# Designing a helical minibinder for an HU family protein

The surface this minibinder covers runs across the helices and strands of an HU family DNA-binding protein from Bacillota, and is largely hydrophobic with charged residues around it.

Target: MTKRIGKKEFIEIIAAQDGVGSKKEAKHIVDSFEAGVHTVLENKDNLVLAGFIKIESLFREARKQFFGITQDVIEVPAKYVFKAKVSDSFVGNK

Starting binder: SNHLSKKEIKRMIRYIILFIELLIAMIIDAGGEESEEEEEVYERSAETIAFGESILNMEDEDISDDEARRFADNADDVMTLALNVLADKIAAAQ

Here is the predicted structure of the unmutated complex.
């Protein structure tokens, strides 16, 4: 069963959290956090939220892939990709 | 060693679930043509959220480090996939 949570549904989830006093406040929190995530991805930055998660930006070089059966060469363009990881402290010291 | 208590593991699982839900909401809000990668995000996020919720419903003493680690590994994969889908949508909007 696939759950697709849109922005309206997510704002309601945030509004239900302790310390959030209104749906208007929840919307502001969501908009601000979305803007932060958007900026990190747009700028290809690394984000470290200590004790929680990190997001690394990685540059994937352009490369050629050879398909031996068809003898085709396909160019794969250079691209920034992202990798997320839960903090190392989650289940012990690694 | 930074080993979290069972209560701290549960709190972290709640935060990870919220972050995954935010990423899903951002992907839906960004719109555009639904890709195979986007469909994979929805399916895998639902599975990972359900897994996390099953852990949250366990008695604290019943939670094993293996289960928590498996959840974290699944969360890493889902967050990574979702961030790259979102980054692609941001790039396409420019």
């Amino acid at each position: 069963m696939t759950k697709r949570i849109g922005k309206k549904e997510f704002i309601e989830i945030i509004a239900a959290q302790d310390g959030v006093g209104s749906k208007k406040e929840a919307k502001h929190i969501v908009d601000s956090f979305e803007a932060g995530v958007h900026t990190v991805l747009e700028n290809k930055d690394n984000l470290v939220l200590a004790g929680f998660i990190k997001i690394e930006s990685l540059f994937r070089e352009a490369r050629k892939q050879f398909f031996g059966i068809t003898q085709d060469v396909i160019e794969v363009p250079a691209k920034y990709v992202f990798k997320a990881k839960v903090s190392d402290s989650f289940v012990g010291n690694k | 060693s930074n080993h979290l208590s069972k209560k701290e593991i549960k709190r972290m699982i709640r935060y990870i679930i919220l972050f995954i839900e935010l990423l899903i909401a951002m992907i839906i809000d960004a719109g555009g043509e639904e890709s195979e990668e986007e469909e994979e995000v929805y399916e895998r996020s639902a599975e990972t959220i359900a897994f996390g919720e099953s852990i949250l419903n366990m008695e604290d003493e019943d939670i094993s480090d293996d289960e928590a680690r498996r959840f974290a590994d699944n969360a890493d994969d889902v967050m990574t996939l979702a961030l790259n889908v979102l980054a692609d949508k941001i790039a396409a909007a420019q």

The binder's first helix lies against target F10, F33 and F52. Its third runs from target F90 along a strand to target L41, while the second touches the target's N-terminus. Every structure and effect described here is computed, and no binding has been measured. Each variant is compared with the parent sequence, the best design up to that point.

1. With A46D and A68I, predicted binding suffers badly. In the parent, binder A46 touches target T2 and binder A68 meets target F90. The variant has no reliable docked position. Added charge or bulk at these small residues may be responsible, but the effects cannot be separated.

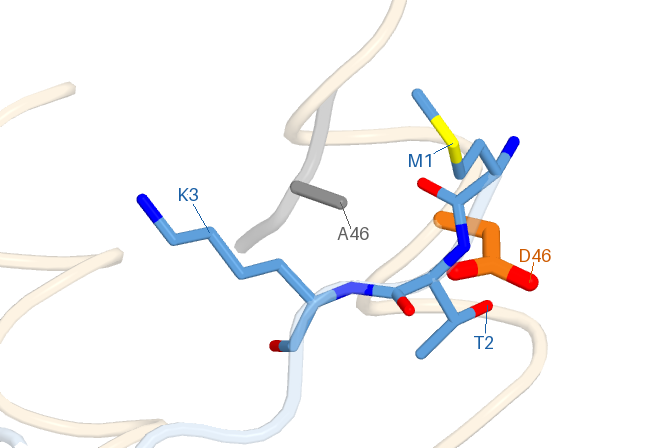
A46D near target M1, T2 and K3, overlaid on the parent's pose, with the old side chain gray, the new one orange and target residues blue. The close-ups each come from a single predicted structure, whose polar contacts are dashed; a bond that most other predictions lack is treated as absent in the text.

2. The predicted affinity of the Y15L, A46D variant comes out far behind the parent's. Leucine removes the aromatic ring that lay against target F52, and no dependable complex emerges. A46D is shared with variant 1, which makes it a suspect without isolating it.

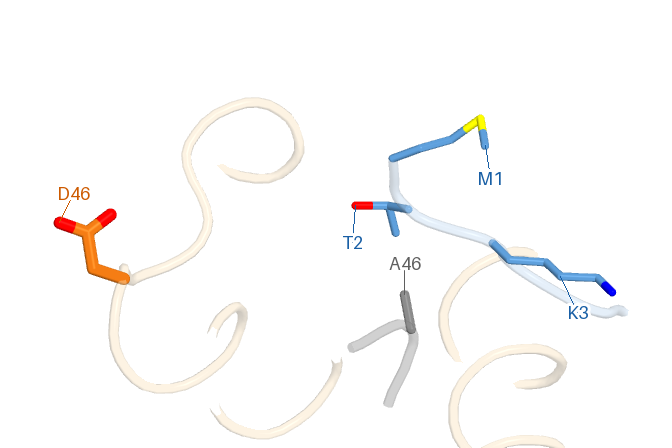
A46D beside target M1, T2 and K3, overlaid on the parent's pose.

3. Carrying I13K, E21Q, L23D and R69I, the binder is predicted to bind much worse, and its placement is uncertain. Charges replace hydrophobic side chains facing target F90 (position 13) and grazing target V37 (position 23). That probably outweighs any relief from removing binder R69 from beside the like-charged target K94.

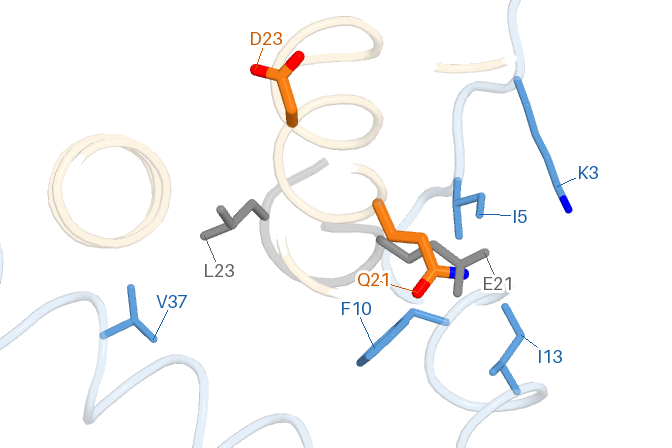
E21Q and L23D with target I5, F10 and V37, overlaid on the parent's pose.

4. As for E21L and D29E, modelled binding falls sharply, with no settled pose. In the parent, binder E21 rests against target I5 and F10, and binder D29 sits near the like-charged target E34. These contacts do not explain the loss, since leucine should suit the first site and glutamate keeps the charge at the second.

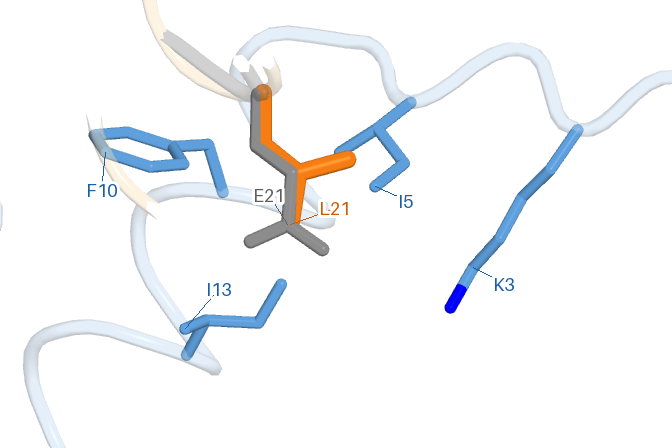
E21L near target I5, F10 and I13, overlaid on the parent's pose.

5. The D76N, A87M variant comes out behind in predicted affinity. Binder N76 keeps the contact with target K85 and the hydrogen bond to the target V86 backbone. Binder M87 reaches beyond target F82 to H38, L41 and E42. Elsewhere, however, binder H3, M26 and A72 lose touch with target G92, V37 and V86 respectively, suggesting that a local gain can shift the wider fit.

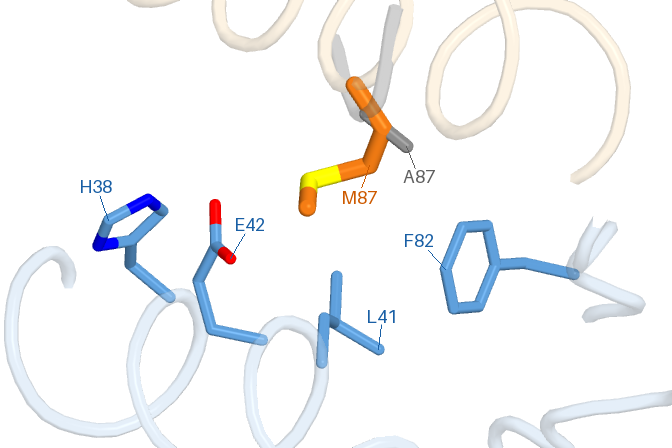
A87M among target H38, L41, E42 and F82.

6. Carrying L18E, L22K, A75I and I90V, the binder is expected to bind far more weakly and cannot be placed with confidence. Binder L22 lay against target F10 and F33, and L18 brushed the same patch. Burying charges against those rings is a likely cost.

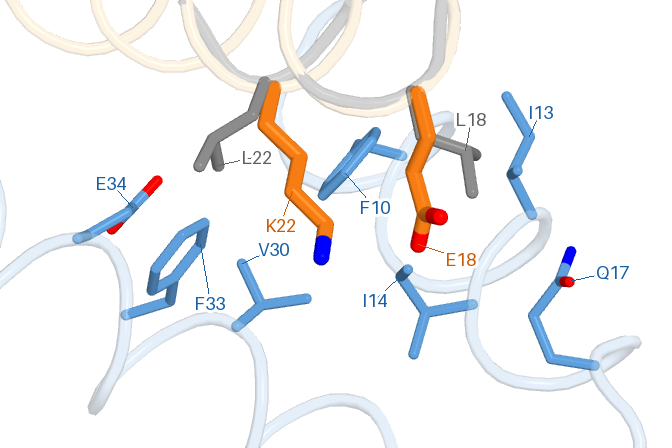
L22K and L18E near target F10, I13 and F33, overlaid on the parent's pose.

7. With E21L and E40A, predicted binding improves, and this becomes the parent sequence. Binder L21 meets target I5 and F10 as the glutamate did, but brings no charge to these hydrophobic side chains. Position 40 has no lasting target contact before or after. The better match at 21 is plausible, yet E21L also appeared in variant 4, so its benefit may depend on the accompanying mutation.

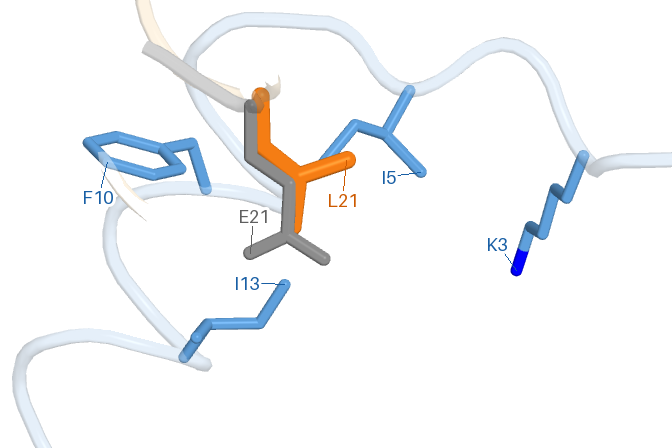
E21L beside target I5, F10 and I13.

8. The computed affinity of the L18E, L23K, L83F, I90L variant lands far below the new parent's, with no trustworthy pose. Binder L83 fitted against target L41 and I55, where a rigid ring may crowd. Leucines 18 and 23, at the edge of the hydrophobic contact, also become charged.

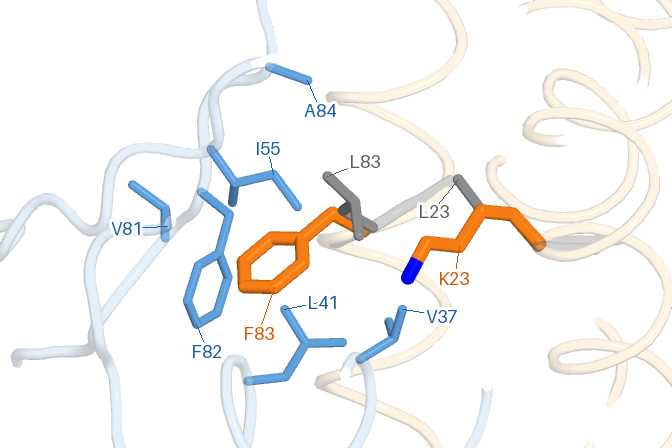
L83F and L23K near target V37, L41 and I55, overlaid on the parent's pose.

9. Carrying D29E and A68I, the binder is predicted to bind far worse and finds no clear placement. Position 29 keeps its negative charge, which lay near target E34. A68I, seen also in variant 1, may be too bulky for the space beside target F90, though it is never tested alone.

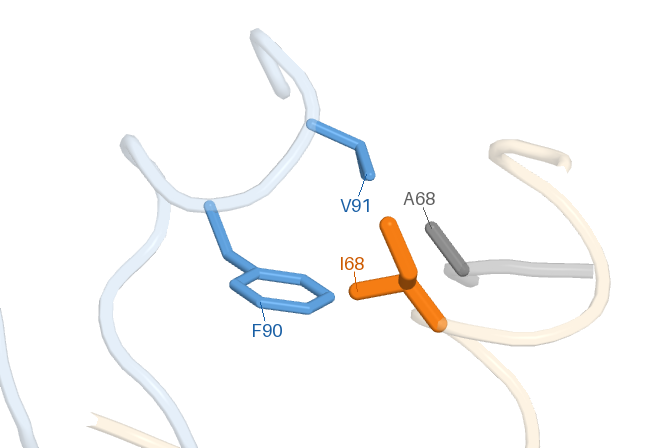
A68I next to target F90 and V91, overlaid on the parent's pose.

10. With F19Y and A25T, modelled binding suffers heavily, leaving the pose unresolved. Binder F19 nestled among target F33, F52 and I53, and A25 lay against target G6. Both mutations add a hydroxyl, which may be buried without a hydrogen-bonding partner.

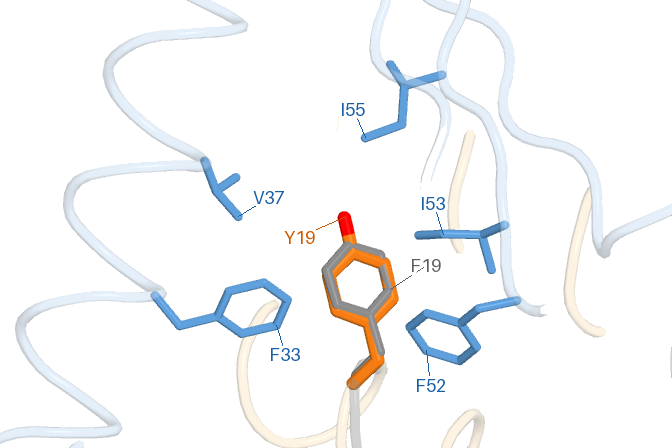
F19Y among target F33, F52 and I53, overlaid on the parent's pose.

11. The I24P, A30L, R44S, T48I variant falls far behind in predicted affinity and yields no credible complex. Binder I24 only grazed target I5, and the other positions had no consistent contact. Proline interrupts helical hydrogen bonding, so the damage may lie in the binder's first helix itself.

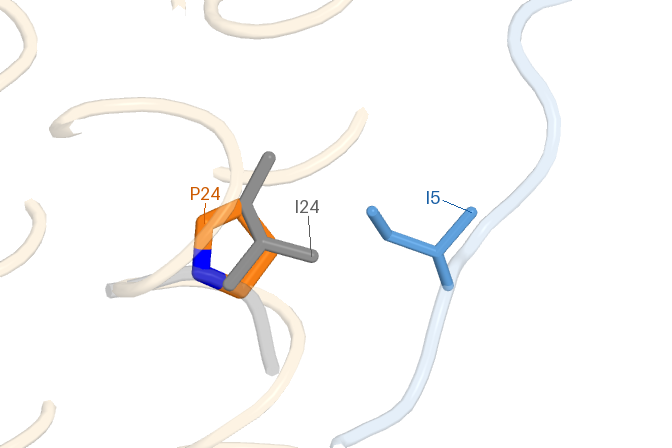
I24P near target I5, overlaid on the parent's pose.

12. Carrying Y42R and D88Y, the binder is expected to bind much worse, and docking is unreliable. Binder Y42 lay against target R4, which an arginine could repel. Tyrosine at 88 cannot keep the aspartate's salt bridge to target K79.

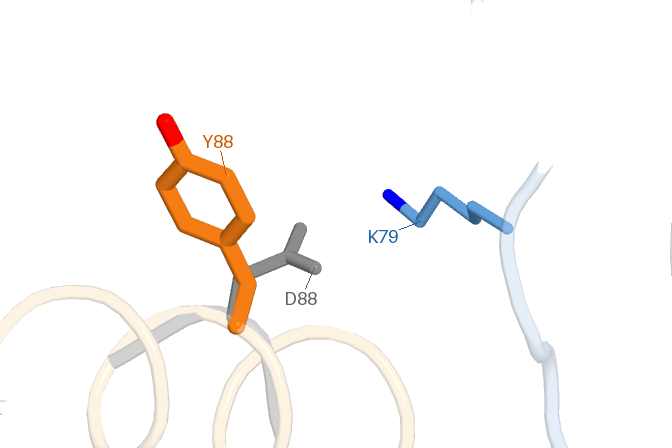
D88Y beside target K79, overlaid on the parent's pose.

13. In the case of I13M, L23N, A87L and I90T, predicted binding drops steeply, with no firm pose. Polar side chains replace binder L23, near target V37, and I90, against target H38 and L41, probably weakening hydrophobic contact. Position 87, by target F82, is enlarged as in variant 5.

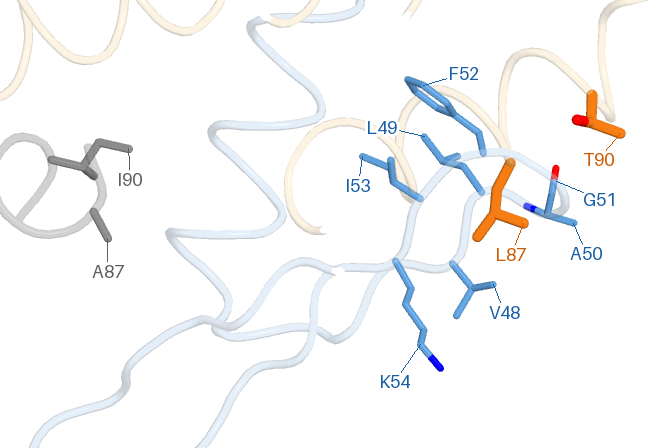
A87L and I90T overlaid on the parent's pose, with target V48 through K54 drawn.

14. The predicted affinity of the I16L, A25V, D29E, E59K variant comes out ahead, and it becomes the parent sequence. Binder L16 keeps target V86 and adds F52. Binder V25 trades target G6 for I5, K7 and F10. Binder E29 forms a salt bridge with target K7, though it remains near target E34, and position 59 stays clear of the interface. Binder M26 gains target H38, while binder I28 and A46 lose target I5 and T2. Fuller hydrophobic contact and the new charge pair probably help, but no mutation earns sole credit, and D29E also featured in variants 4 and 9.

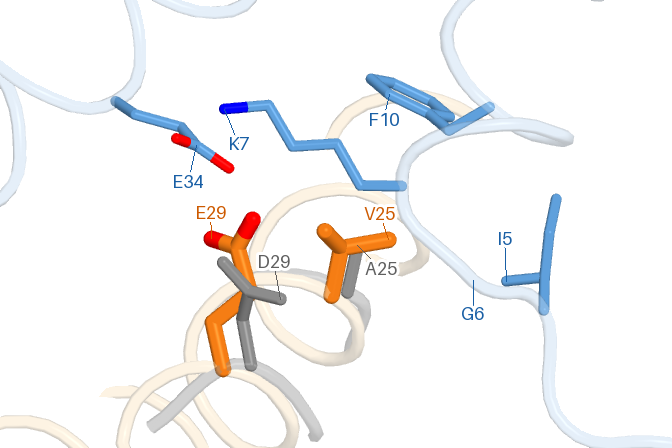
A25V and D29E with target I5, K7, F10 and E34.

15. Carrying L18A, L22F, E29P and L86R, the binder is predicted to bind far worse than this parent, with its position left in doubt. Proline removes the salt bridge to target K7 and may distort the helix. Arginine brings charge to a contact with target L41, and phenylalanine may overfill the space by target F10 and F33.

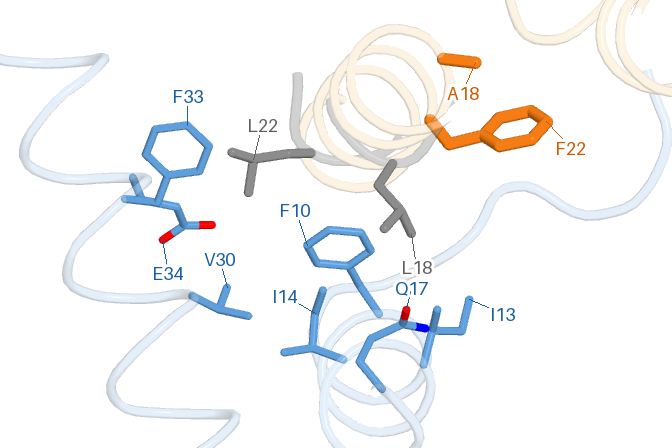
L22F and L18A near target F10, I14 and F33, overlaid on the parent's pose.

16. With I9V, E29R, F71R and M79I, computed binding suffers severely and no convincing complex results. E29R reverses the charge that paired with target K7. The other mutations alter hydrophobic contacts with target F90, I53 and A84, so the cause may be shared.

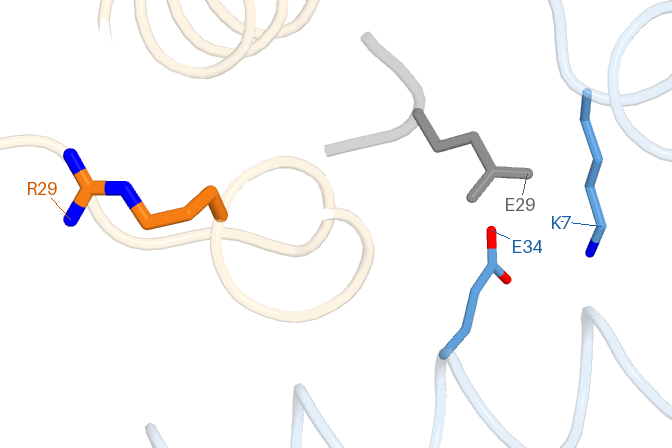
E29R near target K7 and E34, overlaid on the parent's pose.

17. The M26I, I28L, A72G, L86K variant comes out far behind in modelled affinity, without a secure pose. Isoleucine may lack the reach of binder M26 across target E34, V37 and H38. Glycine removes the methyl facing target V86 and F90, and position 86 again takes a charge where it met target L41.

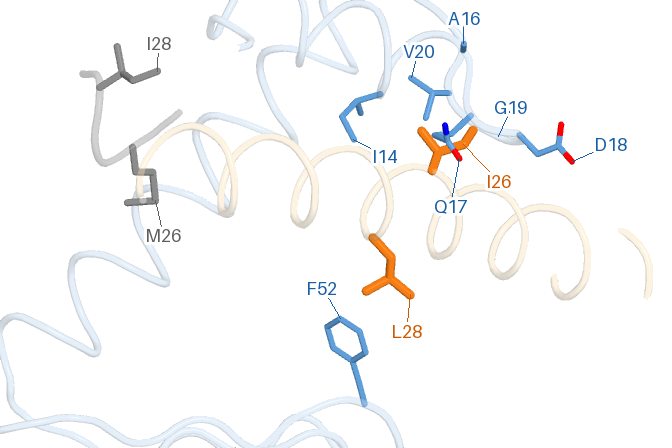
M26I and I28L overlaid on the parent's pose, with target I14, Q17, V20 and F52 drawn.

18. Carrying L22A, I28E, E29Y and F71T, the binder is expected to bind much more weakly and has no dependable orientation. Alanine at 22 probably leaves a gap against target F10 and F33, while tyrosine at 29 gives up the charge pair with target K7.

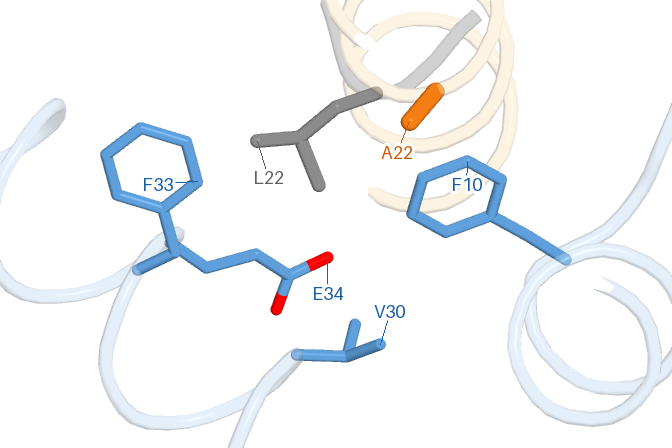
L22A near target F10, V30 and F33, overlaid on the parent's pose.

19. As for I28L, F71Y, D76S and D88V, predicted binding declines greatly, and the pose is uncertain. Serine may be too short for the hydrogen bond binder D76 made to the target V86 backbone. Valine at 88 forfeits the salt bridge to target K79.

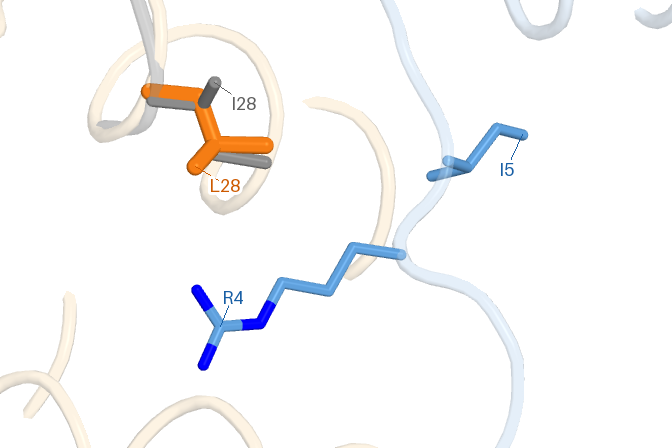
I28L beside target R4 and I5, overlaid on the parent's pose.

The best design overall is variant 14, which carries I16L, E21L, A25V, D29E, E40A and E59K. Its interface is confidently modelled, and it is predicted to bind better than the starting binder.

Final binder: SNHLSKKEIKRMIRYLILFILLLIVMIIEAGGEESEEEEAVYERSAETIAFGESILNMKDEDISDDEARRFADNADDVMTLALNVLADKIAAAQ

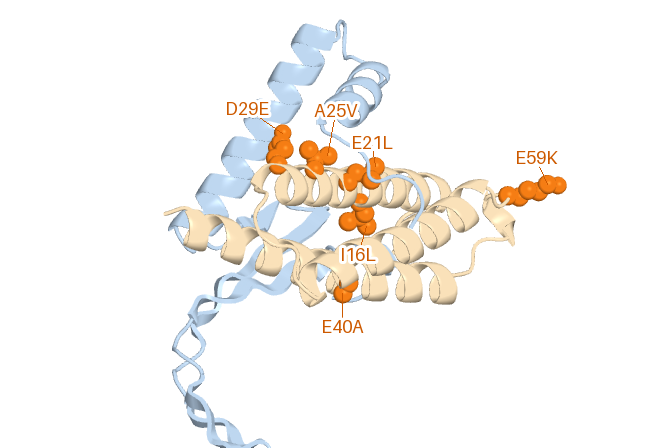
The final complex, with the target pale blue, the binder pale orange and side chains that differ from the start as orange spheres.

The predictions favor a continuous hydrophobic face on the first helix. Binder L21, L22 and V25 surround target F10, binder F19 meets target F33 and I53, and binder M12, Y15 and L16 cover target F52. Target F90 is enclosed by binder I9 and I13 and the small A68 and A72. Target L41 takes the aliphatic side chains of binder L83, L86 and I90.

Around these patches, the predictions favor acidic residues at binder positions 29, 34 and 88, facing target K7, R4 and K79, and hydrogen bonds from binder D76, T80 and N84 to the target's backbone. They disfavor charged or polar groups in the hydrophobic face, extra bulk at binder 68 and 87, proline within helices and broken salt bridges. Since every variant combines mutations, each of these preferences remains an inference.